The target is a bacterial glutathione-dependent formaldehyde-activating protein, or GFA. The site is a largely nonpolar patch of strand residues, bordered by loops and helices.

Target sequence: MKGTGSSVKGHCRCEKIAFEVSSEPLITMACHCIGCQRMTSSAFSLSSLFPESAFLLTAGEPVIGGLHGSTRHFFCEYCMSWLFTRPEGMDGFVSVRAAMLDNARDYKPFIETYLDEKLEWAVTGAKHSFNKFPPQELFPTLLQEFAVRA

The starting design is an 86-residue helical minibinder: NRRLLRATERLDRAVRYVIEELHRRGLISDEEKAEYMEYANAFFIPGELDNDLALAYGLMLLMAMKSVHPEAVEELVAESAAREAQ

Predicted complex (target, then binder):
Amino acid sequence: MKGTGSSVKGHCRCEKIAFEVSSEPLITMACHCIGCQRMTSSAFSLSSLFPESAFLLTAGEPVIGGLHGSTRHFFCEYCMSWLFTRPEGMDGFVSVRAAMLDNARDYKPFIETYLDEKLEWAVTGAKHSFNKFPPQELFPTLLQEFAVRA
Amino acid sequence: NRRLLRATERLDRAVRYVIEELHRRGLISDEEKAEYMEYANAFFIPGELDNDLALAYGLMLLMAMKSVHPEAVEELVAESAAREAQ
Repeated sequence: MKGTGSSVKGHCRCEKIAFEVSSEPLITMACHCIGCQRMTSSAFSLSSLFPESAFLLTAGEPVIGGLHGSTRHFFCEYCMSWLFTRPEGMDGFVSVRAAMLDNARDYKPFIETYLDEKLEWAVTGAKHSFNKFPPQELFPTLLQEFAVRA
Repeated sequence: NRRLLRATERLDRAVRYVIEELHRRGLISDEEKAEYMEYANAFFIPGELDNDLALAYGLMLLMAMKSVHPEAVEELVAESAAREAQ
């Protein structure tokens, strides 16, 4: 039985902000874009997408930061951990930085995006690779394949 | 969670209404209709609609159809919402 009744905890580096996700992720992705590189000081950002209704802040109050417009990136103001993002035009979804979840080792990238901005040595092992963001029409296929992965 | 259940039930009906109407208008083929219905059936399982994932999958399916037929889907979503208010 999916999602209901079990949860995974997450927190920022300093633990002042804590949250839970009560479902499996819809999809896990690595974004290689230059913006993600700069925001993470790393080769890519790793995120897992969850239903908004499965996401719960349990301690602390994150702040909106980073370079943002209508897409809102949420950080801990003390330790500067990037915790999650609420993407523009995707009400009902929360993109959680997978490294902030207590079982981060379980969140392997299934897709990777912005390969045209990728550092050439940053190998992820993702099953699907896109030069930019995948077309919106493809997402039901990707999500369904992710849900049934072994 | 009655609020989640009601939202998911409305989305289930809205998604299927949109698929049927796109097909009736000739905007999608028999094969495309069958594929969309297969996704809807996989996402909206009877007895499991009080489910965060079902709502999220259904929203993603609707967004995918809208990306291909933006004007028709916007119109049909509005029509579905109006029918729910009756």

The binder's third helix lies across target L26, P51 and F93 and reaches the target helix carrying Q136 to Q144, where the binder's second helix joins in. All structures and binding effects here are a model's informed guesses, and none has been measured. Each variant is built on, and compared with, the best design so far, called the reference.

The first variant combines A56G and L59Q in the binder's third helix. A56 rests against target L26 and P51, and L59 against target F93. I'd call the pair a big winner for predicted binding, and it becomes the reference. G56 only grazes target L26, P51 and F93, while Q59 keeps the contact with F93. Losing a methyl group may let the helix settle closer, though this variant alone cannot divide the credit.

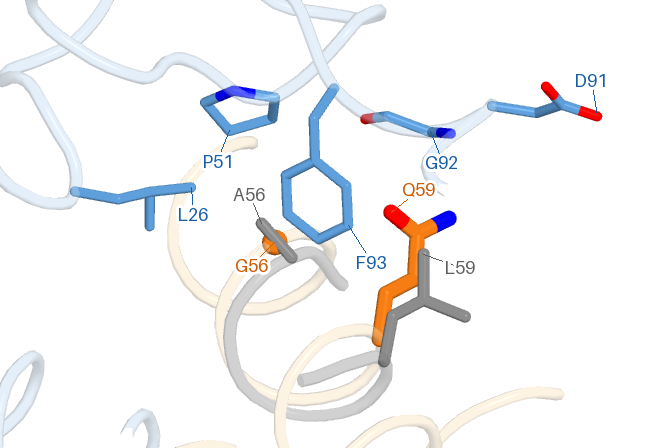
Binder A56G and L59Q near target L26, P51 and F93, with old side chains in gray, new ones in orange and target residues in blue. Here and below, any dashes link polar atoms that lie close in one sampled model; the description keeps to bonds found in a majority of the models.

Next come D52V and M60S. Binder D52 hydrogen-bonds to target S22 and S53, and binder M60 nestles among target F93, F139 and L143. Modeled together, the replacements appear to impair binding severely. The binder has no reliable placement, so there are no new contacts to read. Valine cannot make aspartate's hydrogen bonds and serine is too short to fill methionine's space, so either could be responsible.

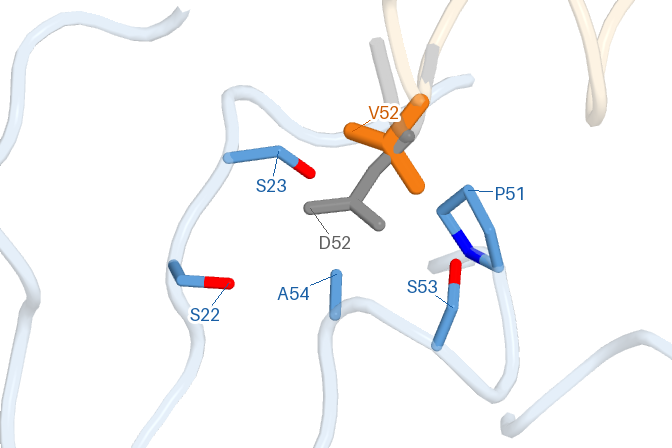
Binder D52V beside target S22, S53 and A54.

Another variant pairs G56S with M60I, changing the glycine that skims target L26, P51 and F93 and the methionine against target F93, F139 and L143. With these replacements, predicted affinity falls sharply. S56 presses on the residues that glycine only brushed, and I60 adds target P140. Nearby, binder L53 gains target P51 while binder D52 loses target A54. More contact need not mean a better fit: serine may crowd a tight spot, and branched isoleucine may sit less comfortably than flexible methionine.

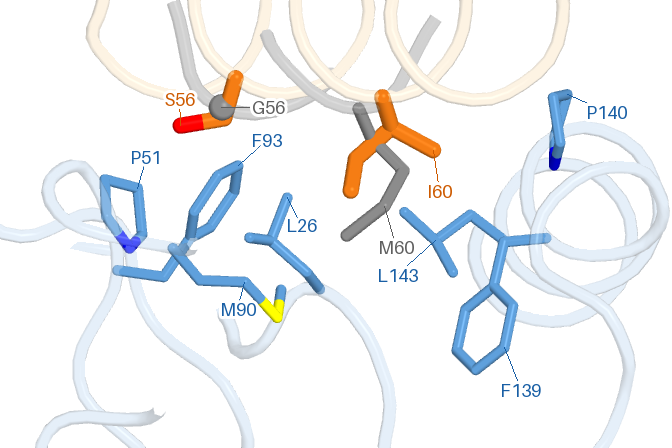
Binder G56S and M60I among target L26, P51, F93, F139 and L143.

D52Q and G56W replace the aspartate bonded to target S22 and S53 and the glycine over target L26 and P51. For this variant, computed affinity declines steeply, and no dependable pose emerges. Tryptophan probably finds too little room between the helix and the target, although the glutamine could contribute as well.

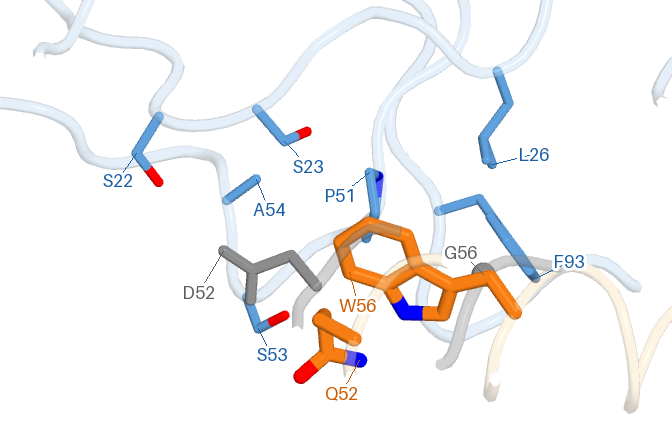
Binder D52Q and G56W with target S22, L26, P51, S53 and F93.

G56Y changes only the glycine facing target L26, P51 and F93. I'd call it a heavy loser for predicted binding. Again the model cannot place the binder with confidence, and here a single replacement is responsible. The likely explanation is that the backbone passes so close to the target that an aromatic ring forces them apart.

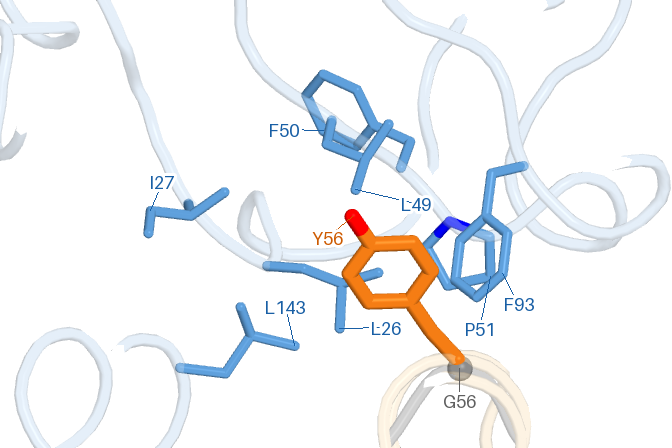
Binder G56Y, laid onto the earlier design's pose, near target L26, P51 and F93.

Farther along the helix, M63Q replaces a methionine lying against target M90 and F93. This lone replacement, as modeled, appears to weaken binding greatly, and it leaves the pose uncertain. Glutamine is about as long as methionine but ends in a polar amide, which suggests that this spot needs a greasy side chain as well as reach.

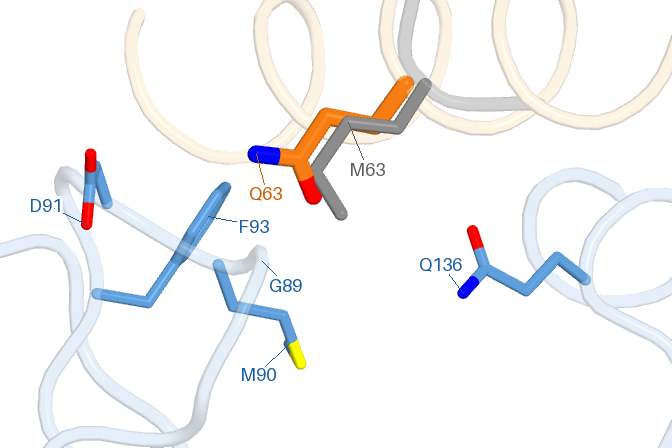
Binder M63Q beside target M90, F93 and Q136.

D52P arrives together with Y57R. Binder D52 has its hydrogen bonds to target S22 and S53, and Y57 leans on target L26 and L143. With this pair, predicted affinity rises substantially, and both are carried into the new reference. P52 sits against target P51 and A54, while R57 lightly brushes target L26, L143 and A147. Proline often suits the start of a helix, and its ring may offer a snug nonpolar contact that outweighs the lost hydrogen bonds. Arginine's share cannot be separated out.

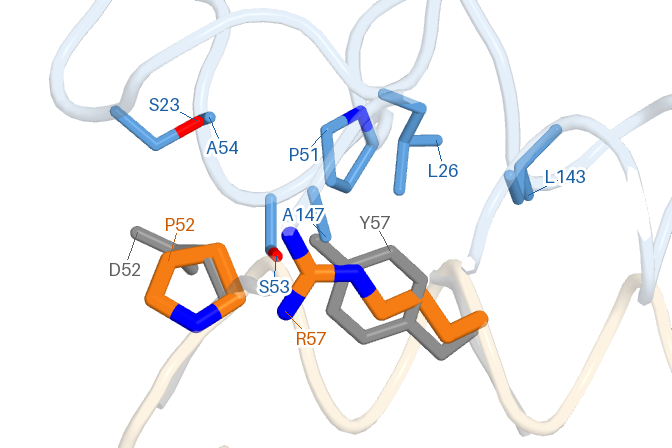
Binder D52P and Y57R with target L26, P51, A54, L143 and A147.

P52F and M60I then replace the proline on target P51 and A54 and the methionine on target F93, F139 and L143. For this variant, modeled affinity drops a long way. F52 meets target S22, S53 and A54, I60 again adds target P140, and binder L53 loses target L26. The larger ring may shift this end of the helix, but isoleucine has now appeared in two poor variants and is just as suspect.

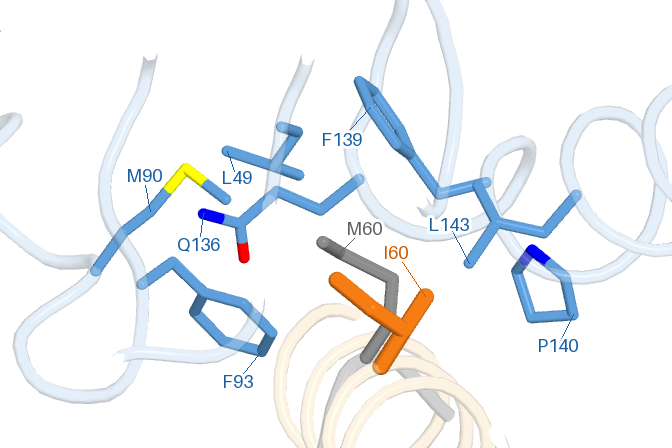
Binder M60I among target F93, F139, P140 and L143.

L4P, in the binder's first helix, and L55A, in its third, remove leucines that only just reach target S53. I'd call them neutral for predicted binding, and the reference stays. Neither new residue keeps a lasting contact with the target. Those glancing touches apparently matter little, and a proline so near the start of the chain may have little helix to disrupt.

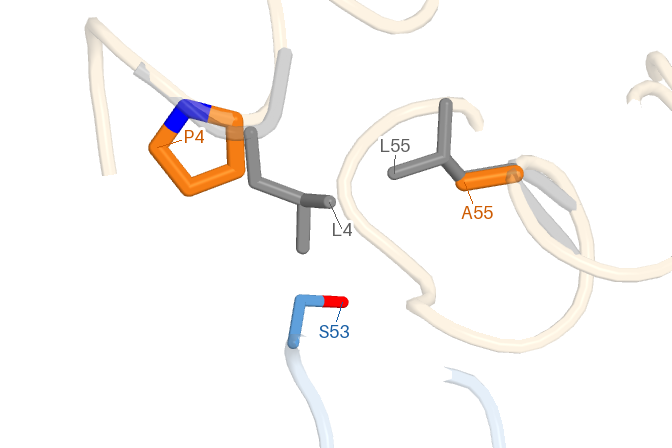
Binder L4P and L55A near target S53.

The next pair is M63R and S67D. Binder M63 contacts target M90 and F93, and S67 contacts target Q136. What is modeled here is a pair of new charges, and they appear to impair binding badly. R63 hydrogen-bonds to the backbone of target G89 and still touches M90, but it gives up F93. D67 stays against target Q136. As with glutamine at 63, a polar group seems a poor substitute for methionine, though the aspartate may add its own cost.

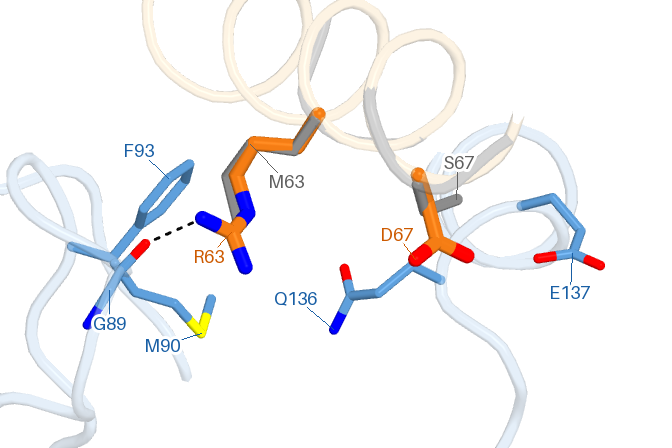
Binder M63R and S67D with target G89, M90, F93 and Q136.

L5R and M60F change a first-helix leucine with no regular target contact and the methionine against target F93, F139 and L143. With these two, expected affinity falls. R5 remains out of contact, while F60 keeps methionine's partners and adds target L49 and M90. The rigid ring is the likelier cause, perhaps because it overfills the space, but an indirect effect of R5 is possible.

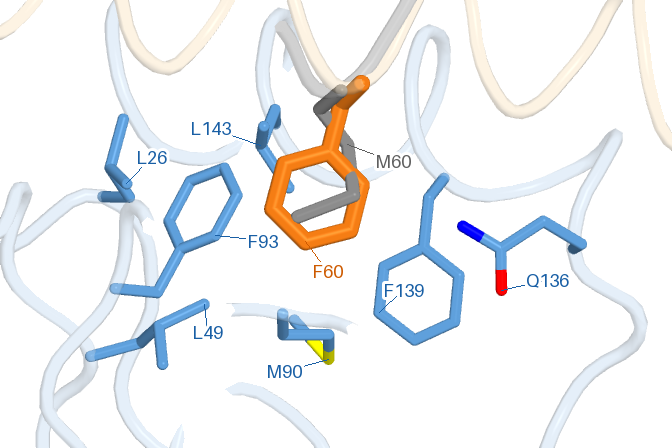
Binder M60F among target L49, M90, F93, F139 and L143.

V68W replaces a valine that touches target E137 at the far end of the binder's third helix. For the V68W variant, predicted affinity declines. Tryptophan touches the same glutamate and finds no new partner. The contacts do not explain the loss, though a large ring may be awkward beside this charged edge.

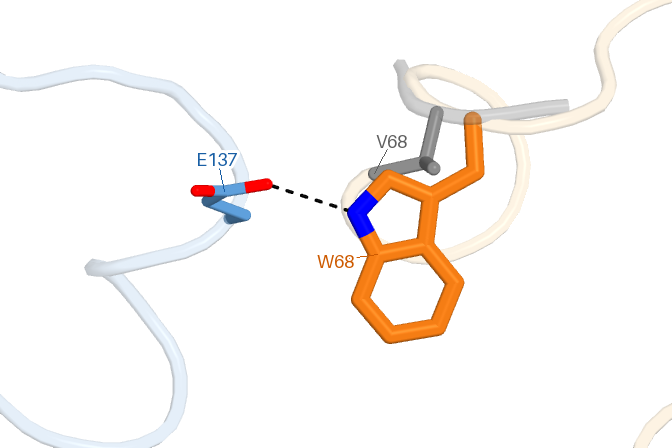
Binder V68W beside target E137.

In the binder's second helix, Y39L replaces a tyrosine that lies on target P140, T141 and Q144 and hydrogen-bonds to T141. I'd call Y39L a winner for predicted binding, and it joins the reference. Leucine keeps target P140 and Q144 but lets go of T141, and binder M60 now reaches target P140 too. The smaller side chain may let the helices sit more closely, and an exposed hydrogen bond is often worth little because water competes for it.

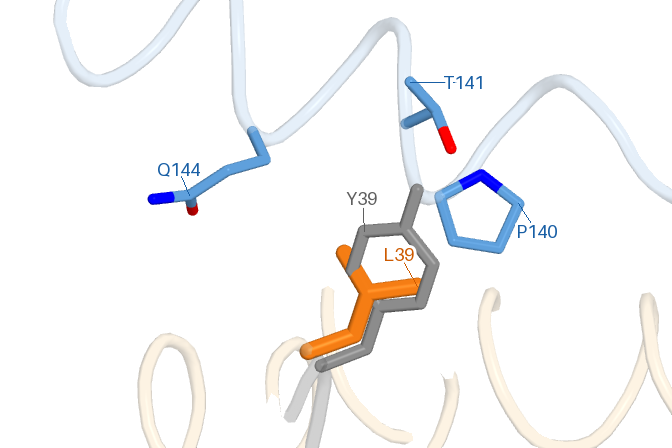
Binder Y39L against target P140, T141 and Q144.

A64G is tried with E74Q. Binder A64 rests on target E137 and P140, while E74, in the fourth helix, has no consistent contact. In the model, the pair appears to leave binding about the same, so neither is kept. G64 skims target Q136, E137 and P140, Q74 stays clear, and binder S67 gains a hydrogen bond to the backbone of target E137. That bond may offset the lost methyl contact.

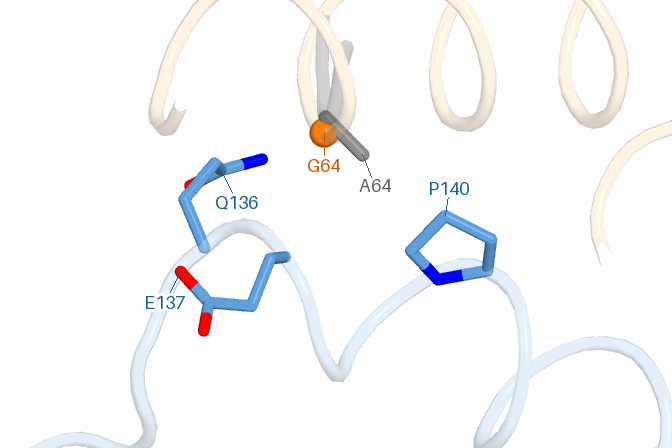
Binder A64G near target Q136, E137 and P140.

E48Q changes a binder loop residue that does not engage the target, and Q59L restores the original leucine where glutamine touches target F93. With both, computed affinity stays about where it was, and the reference is unchanged. Q48 makes no lasting contact, and L59 also lies on target F93. Position 59 seems to accept either side chain, which points to A56G as the likelier source of the first variant's gain.

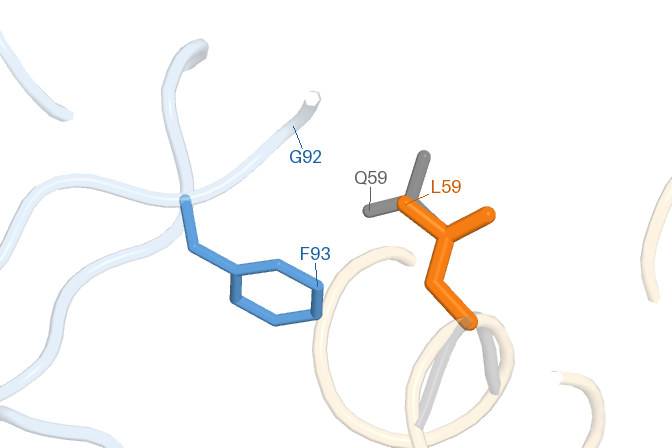
Binder Q59L beside target G92 and F93.

L53F and M60Y put aromatic rings at two interface positions. Binder L53 touches target S23, E24, L26 and P51, and M60 touches target F93, F139, P140 and L143. For this variant, predicted affinity declines sharply. F53 spreads over target S22, E24, P25, L26, F50, P51 and A54, while Y60 gains target L49 and M90 but loses P140. Either ring might prop the helix out of position, and tyrosine also brings a hydroxyl into nonpolar surroundings.

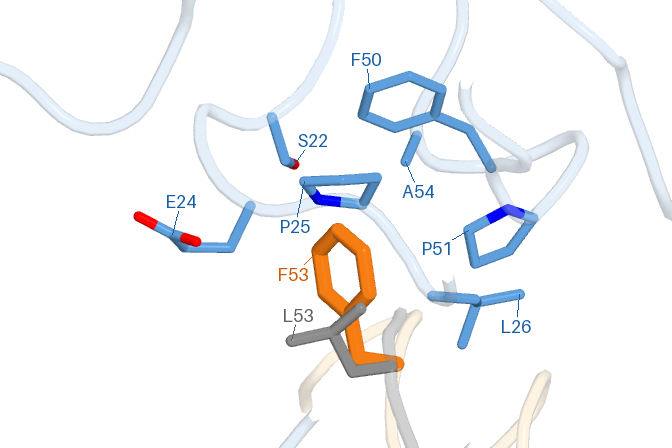
Binder L53F among target E24, P25, L26, F50 and P51.

E35F is combined with A64G. Binder E35, in the second helix, has no stable target contact, and A64 sits on target E137 and P140. I'd call this combination neutral for predicted binding, and it is not carried forward. F35 only grazes target T141, and G64 lightly touches target Q136, E137 and P140. Binder S67 again bonds to the backbone of target E137, while binder L39 loses target P140. Small gains and losses may simply cancel.

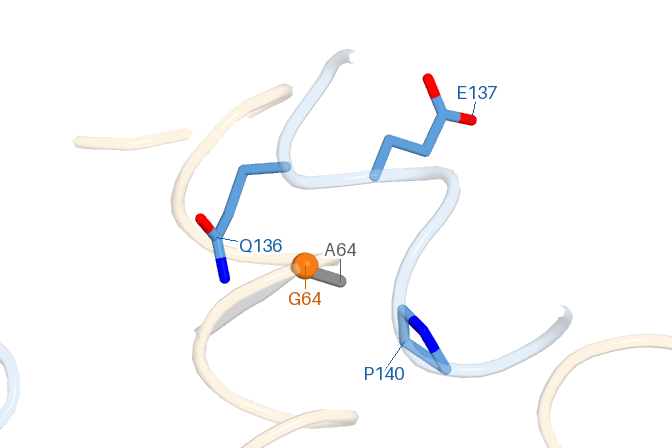
Binder A64G with target Q136, E137 and P140.

The best design overall carries Y39L, D52P, A56G, Y57R and L59Q. Its interface is modeled with confidence, and it is predicted to bind far better than the start.

Final sequence: NRRLLRATERLDRAVRYVIEELHRRGLISDEEKAEYMELANAFFIPGELDNPLALGRGQMLLMAMKSVHPEAVEELVAESAAREAQ

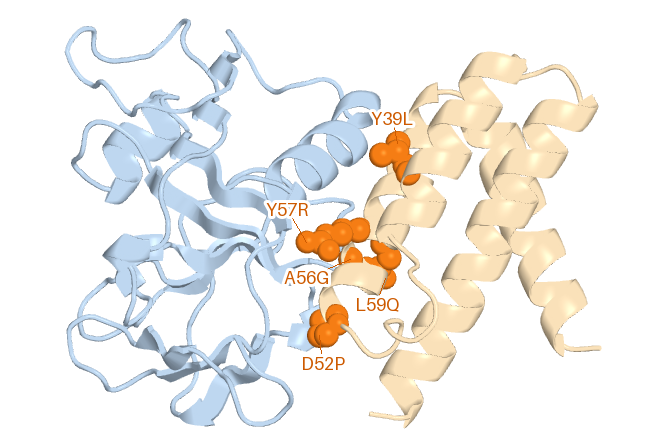
The whole final complex, with the target in pale blue, the binder in pale orange and the side chains that differ from the start as orange spheres.

Against this target, the predictions favor a helix that lies close to the nonpolar patch, with flexible, greasy side chains at its center. That means glycine at binder position 56, over target L26 and P51, methionine at 60 among target F93, F139, P140 and L143, and methionine at 63 against target M90 and F93. Every variant that replaces M60 fares worse, although each also carries a second change.

Around that center, the predictions favor proline at binder 52 together with arginine at 57, leucine at 53, and leucine over tyrosine at 39, which shares target P140 and Q144 with binder F43. Binder L61, A64, S67 and V68 complete the contact with the target helix. There is some latitude at binder 59, for leucine or glutamine, and at 64, for alanine or glycine. What the predictions discourage is bulk at 56, polar or charged groups at 63, tryptophan at 68 and, less certainly, aromatic rings at 52, 53 and 60, even when those rings touch more of the target.